Client: The target is a putative transcriptional repressor from Vitreoscilla.

Target sequence: MTTAINRAIEIAGSQAKLAKAIGKTKQTVHSYVKGYIQIAPSTALDIENVTGVSAADLVFEPLRKNRK

Starting nanobody, numbered sequentially along its chain: QVQLQESGGGLVQAGGSLRLSCAASGRTFSAIIMGWFRKAPGKEREFVAAIFLPHGPTYYADSVKGRFAFSRDNAKNTVYLQMNSLKPEDTAVYYCVAFAEDDDDGDHKLAYTYWGQGTQVTVSS

Structure prediction before any mutation:
Amino acid sequence: MTTAINRAIEIAGSQAKLAKAIGKTKQTVHSYVKGYIQIAPSTALDIENVTGVSAADLVFEPLRKNRK
Amino acid sequence: QVQLQESGGGLVQAGGSLRLSCAASGRTFSAIIMGWFRKAPGKEREFVAAIFLPHGPTYYADSVKGRFAFSRDNAKNTVYLQMNSLKPEDTAVYYCVAFAEDDDDGDHKLAYTYWGQGTQVTVSS
Repeated sequence: MTTAINRAIEIAGSQAKLAKAIGKTKQTVHSYVKGYIQIAPSTALDIENVTGVSAADLVFEPLRKNRK
Repeated sequence: QVQLQESGGGLVQAGGSLRLSCAASGRTFSAIIMGWFRKAPGKEREFVAAIFLPHGPTYYADSVKGRFAFSRDNAKNTVYLQMNSLKPEDTAVYYCVAFAEDDDDGDHKLAYTYWGQGTQVTVSS
């Protein structure tokens, strides 16, 4: 299953291309892929504006796991 | 800090309706998503609905589209989830969630997630 952030990367062409399009570093985009950091709401909207991938999917997919 | 208080849960027969409320209190609530998740026993926590404040967009899980409607009252810092045509499968604890971020324009903008305590919705057949 392809995660929302990976779909966004595929549409942009690469992690580096997505990073440039949203004003972030490639390292930060890599951290999104690995789940090391949470995508902020405003950044998720920027990704949606560039790629068409839902900002809701970008923000909420990591939260769907059981919290307990 | 931000505190969320849910209300409006209860027991309802299949086909019935409930309206959940989530009141937010705390200092800064700008640049925020408000939303709902639900957790049924034996299942993973499930996204239900969310709205990006102040003007949208609004998002719904496929399982609730057409039956649930999200709305807000910005004057009261409150969001609502109108749940219609309820099914036994909608039985869960419903949690209000809010997402905020800092004002940092740097490479890594910090995000903050706040959760309510949950309100039980039980739909009997």

Consultant: All structures and outcomes here are predicted, and none comes from measurement.

Client: Is I33Y/D107Y an improvement or a regression from the starting design?

Consultant: Neither; predicted binding is on par, so the start remains the working design. In CDR1, Tyr33 covers the target's Pro41, Val59 and Phe60, as isoleucine does. In CDR3, Tyr107 gives up aspartate's hydrogen bonds to the target's Lys24, Thr25 and Thr28. Those bonds may matter little, or the changes may offset each other.

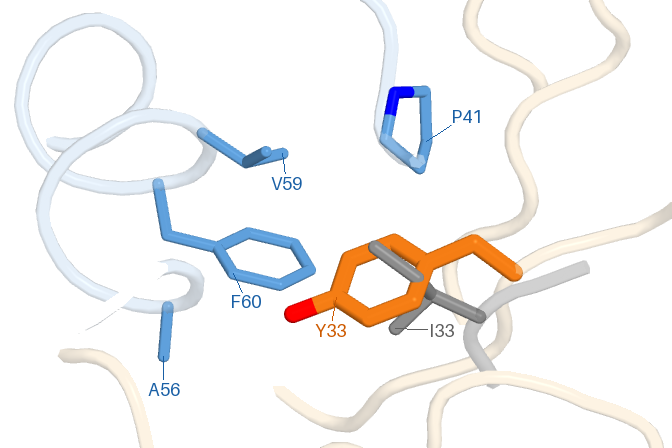
I33Y beside target Pro41, Val59 and Phe60, with the old side chain gray, the new one orange and target residues blue. In every panel, a dashed line is a polar contact in that particular model; some don't hold up in repeat predictions, and the text doesn't count them.

Client: Does L53F make a better or a worse binder?

Consultant: Neither; it is predicted to stay comparable, and Leu53 stays. Neither side chain at this CDR2 position steadily touches the target. The binder's Phe99 loses contact with target Phe60 and Leu63, at no evident cost.

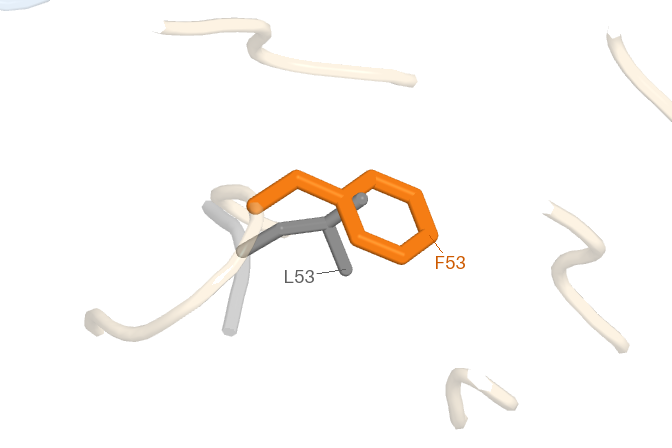
L53F, with no target residue near enough to draw.

Client: Should A111N be considered a downgrade?

Consultant: No, essentially a lateral move in the predictions, and it is not kept. Ala111 in CDR3 rests against target Gln38 and Ala40. Asparagine hydrogen-bonds to the Gln38 backbone, but the binder's Asp107 loses its bonds to target Thr25, possibly cancelling the gain.

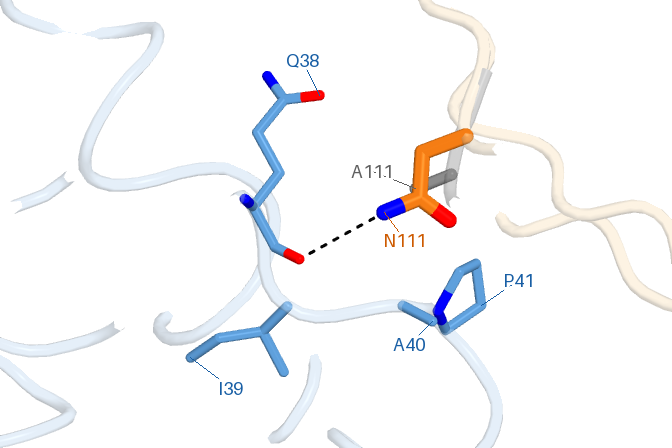
A111N beside target Gln38, Ala40 and Pro41.

Client: Any binding benefit from H55T/A111V?

Consultant: Yes, a predicted benefit, and both changes enter the working design. Val111 keeps alanine's contacts with target Gln38 and Ala40 and also reaches Pro41. Position 55 in CDR2 has no stable contact before or after. Valine's extra nonpolar surface is the likelier cause, though this round does not separate the two.

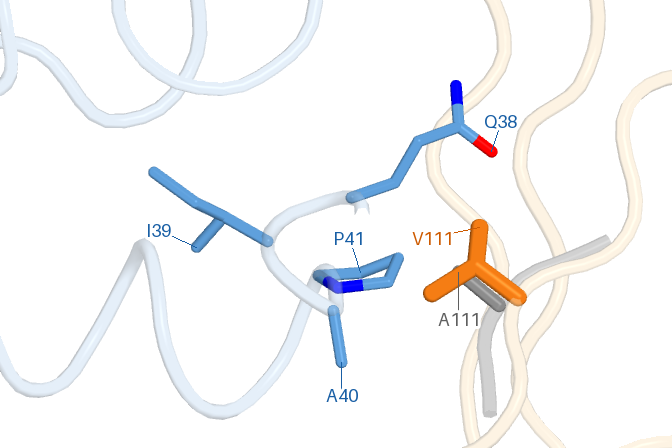
A111V beside target Gln38, Ala40 and Pro41.

Client: Does the D105T variant hold onto the target as well as before?

Consultant: Yes, just as well, as modelled. Neither aspartate nor threonine at this CDR3 position engages the target steadily, so the charge appears dispensable. The working design keeps Asp105.

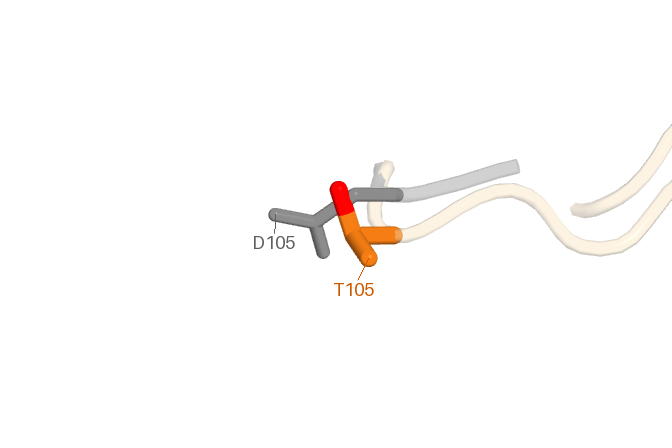
D105T, with no target residue within drawing range.

Client: Is G35V an improvement or a regression?

Consultant: A predicted regression, so Gly35 stays. This CDR1 glycine grazes target Phe60, whereas valine makes no lasting contact. The binder's Phe37 also loses target Arg64, and its Trp115 loses target Leu63. A side chain here may disturb the neighbouring framework contacts.

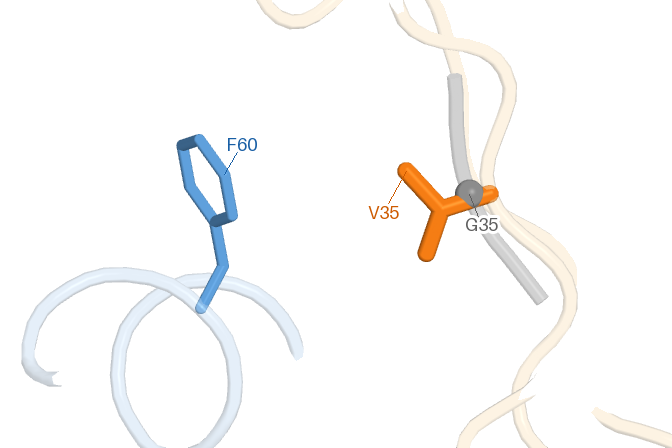
G35V beside target Phe60.

Client: Does A50R make the binder better or worse?

Consultant: Far worse in the predictions, and it is dropped. Ala50 in CDR2 lies against target Phe60. The arginine variant has no reliable placement on the target, so its contacts cannot be read. A long, charged side chain probably fits poorly where a methyl group meets an aromatic ring.

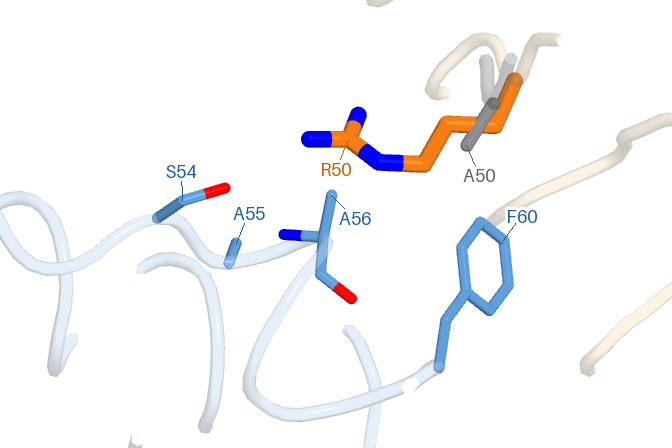
A50R with target Ser54, Ala55, Ala56 and Phe60.

Client: Is I33A a downgrade from the working design?

Consultant: No, a predicted upgrade, and it is carried forward. In the working design, Ile33 touches target Pro41 and Phe60. Alanine keeps only Pro41 in this round, but the binder's Phe52 gains target Ala56 and Val59. Trimming may let that ring settle closer, although the earlier tyrosine, paired with D107Y, suggests bulk can be accommodated.

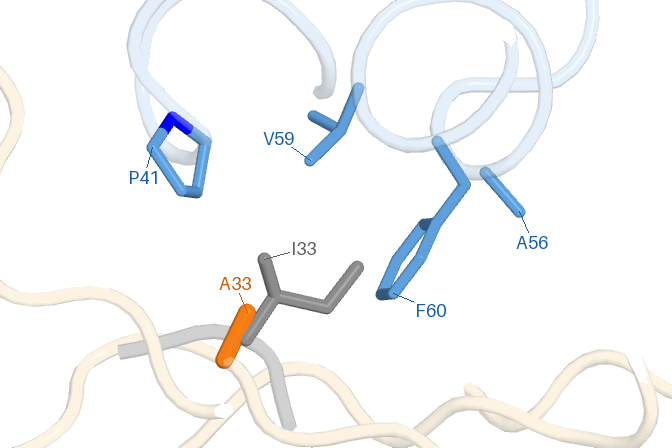
I33A beside target Pro41, Ala56, Val59 and Phe60.

Client: Any binding benefit from V111W?

Consultant: None. It is a large predicted liability, so Val111 stays. Tryptophan touches target Gln38, Ala40 and Pro41 just as valine does, but other contacts go: binder Phe99 with target Pro41, binder Glu101 with target Ala40, and binder Phe37 with target Arg64. The big ring seems to displace its neighbours.

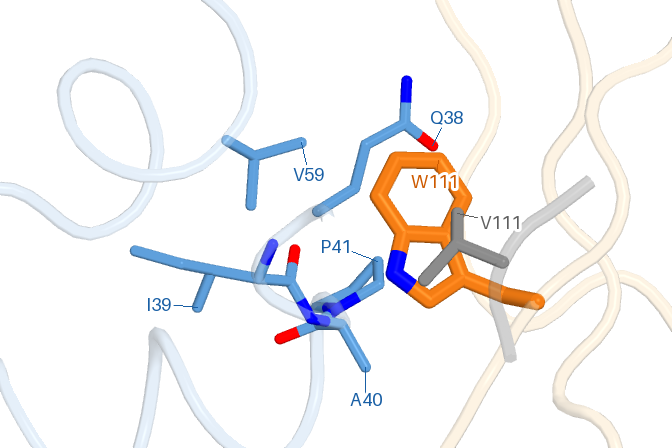
V111W beside target Gln38, Ala40, Pro41 and Val59.

Client: Does the F99I variant still hold on as well?

Consultant: Yes, and even better by prediction, so Ile99 joins the working design. Phe99 in CDR3 touches target Pro41, Val59, Phe60 and Leu63; isoleucine keeps only Pro41 and Phe60. Meanwhile, binder Phe52 gains target Phe60, and the backbone of binder Gly116 bonds to target Arg67. A smaller hydrophobic residue may improve the overall fit despite touching less itself.

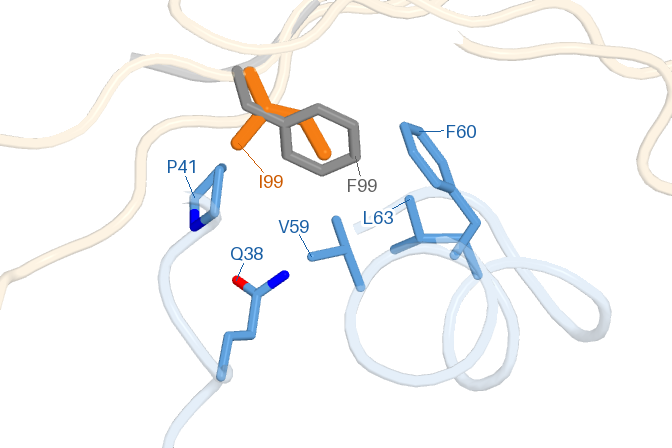
F99I beside target Pro41, Val59, Phe60 and Leu63.

Client: Is F52A/Y59F an improvement or a regression?

Consultant: A large predicted regression, and neither CDR2 change is kept. Phe52 spans the target's Pro41, Leu45, Ala55, Ala56, Val59 and Phe60, while alanine reaches only Leu45. Removing the hydroxyl of binder Tyr59 also removes its hydrogen bond to target Glu48. Either loss, or both, could be responsible.

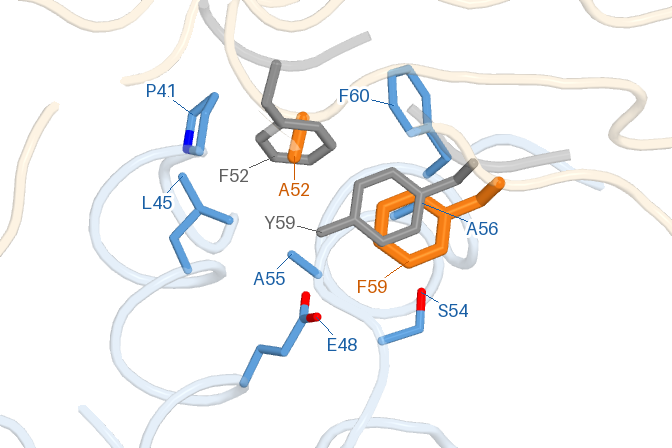
F52A/Y59F with target Pro41, Leu45, Glu48, Ala56 and Phe60.

Client: Does F52L/H108L give a better or a worse binder?

Consultant: A worse one, as computed, so the working design stands. Leu52 retains target Leu45, Ala55 and Phe60 but misses Pro41, Ala56 and Val59. In CDR3, Leu108 touches target Ile37 as histidine does. Reduced coverage at position 52 is the likelier cause, though it is not isolated.

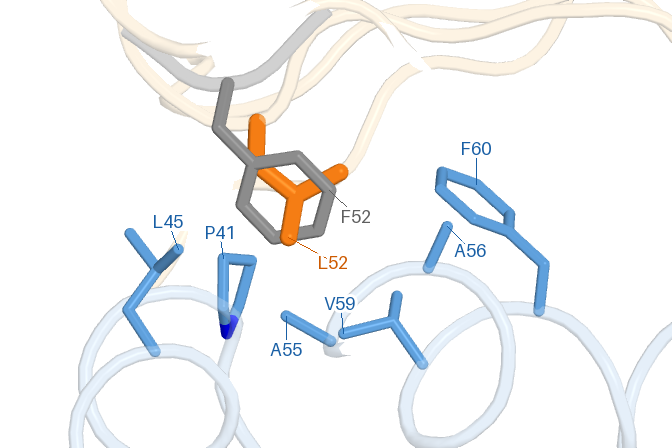
F52L beside target Pro41, Leu45, Ala55 and Phe60.

Client: Should I32A count as a downgrade?

Consultant: No, an upgrade in predicted binding, and it is adopted. Both side chains at this CDR1 position touch target Pro41. Binder Trp115 gains target Lys68, while binder Gly116 loses its bond to target Arg67. That exchange does not clearly explain the gain.

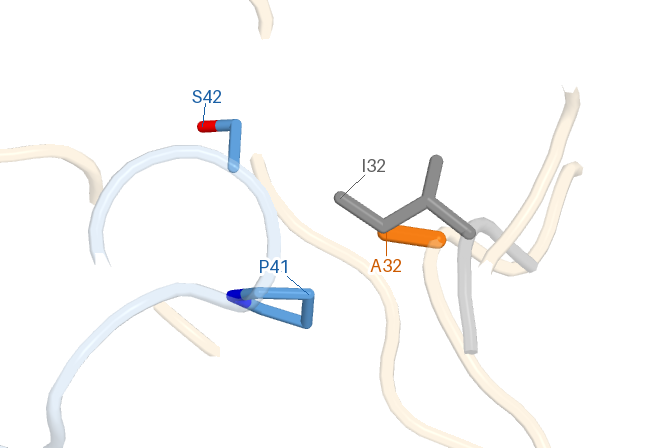
I32A beside target Pro41 and Ser42.

Client: Any benefit from F52L/E101I?

Consultant: None. It is a predicted liability and is set aside. Of the target patch under Phe52, leucine now holds only Leu45. Glu101 in CDR3 hydrogen-bonds to the side chain and backbone of target Ser42; isoleucine cannot, and merely brushes Ala40 and Pro41. Both changes plausibly contribute.

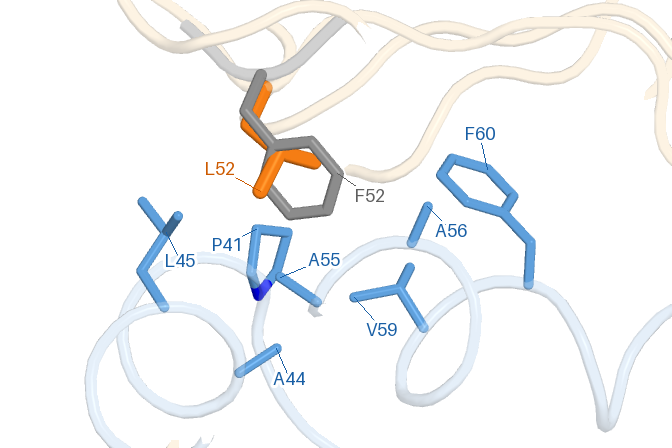
F52L with target Pro41, Leu45, Val59 and Phe60.

Client: Does the V111Y variant hold on as well as the working design?

Consultant: No, it is expected to hold less well, so valine remains. Tyr111 keeps target Ala40 and trades Gln38 for Pro41, while binder Glu101 loses target Ala40 and its bonds to Ser42. As with tryptophan, an aromatic ring here appears to crowd Glu101.

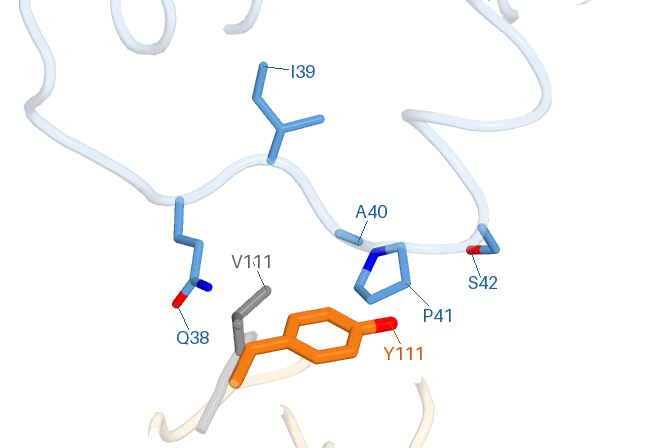
V111Y beside target Gln38, Ala40, Pro41 and Ser42.

Client: Is D104Y an improvement or a regression?

Consultant: Neither; it is predicted to perform on par and is not kept. This CDR3 position lacks a steady contact with either side chain. Elsewhere, binder Lys109 gains a hydrogen bond to target Ser42, and binder Trp115 loses target Lys68.

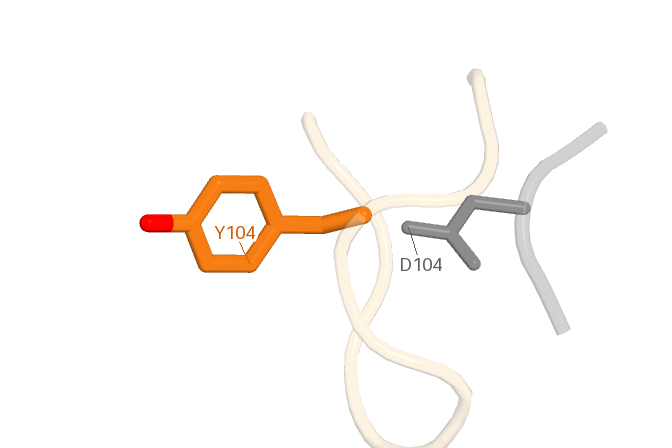
D104Y, with the old binder laid onto the new pose and no target residue near enough to draw.

Client: Does T58I make a better or a worse binder?

Consultant: Neither; modelled binding stays comparable, and Thr58 remains. Neither residue at this CDR2 position settles against the target. Binder Ala33 loses a contact it has by now with target Phe60, and binder Trp115 loses target Lys68, without evident penalty.

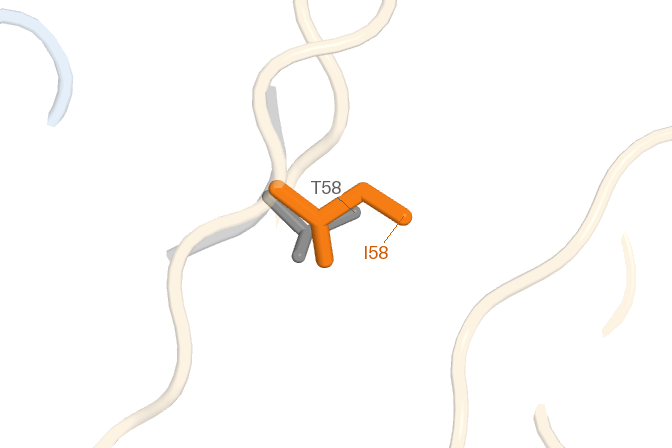
T58I, with no target residue close enough to show.

Client: Which design is best overall?

Consultant: The one carrying I32A/I33A/H55T/F99I/A111V. It is predicted to bind far better than the start, with a confidently modelled interface.

Its sequence: QVQLQESGGGLVQAGGSLRLSCAASGRTFSAAAMGWFRKAPGKEREFVAAIFLPTGPTYYADSVKGRFAFSRDNAKNTVYLQMNSLKPEDTAVYYCVAIAEDDDDGDHKLVYTYWGQGTQVTVSS

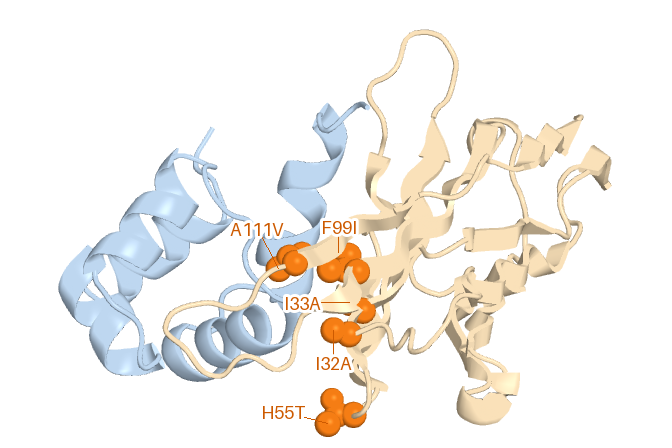
The whole final complex, with the target pale blue, the binder pale orange and side chains that differ from the start as orange spheres.

Client: What does this target want from a binder?

Consultant: The predictions favor a close nonpolar fit around the target's Pro41 and Phe60. On the binder, that means a broad aromatic Phe52, supported by framework Phe37 and Phe47, with small residues nearby: alanine at 32, 33 and 50, and glycine at 35. Isoleucine suits 99 better than phenylalanine, and valine suits 111 better than tyrosine or tryptophan.

Around that patch, the favored design keeps hydrogen bonds from binder Tyr59 to target Glu48 and from binder Glu101 to target Ser42. The case for these two residues, and for Phe52, rests on paired changes. The bonds from binder Asp107 are less clearly needed, and single changes at the noncontacting binder positions 53, 58, 104 and 105 make little difference.

The predictions argue against valine at binder position 35, arginine at 50, large rings at 111 and, probably, any shrinking of Phe52.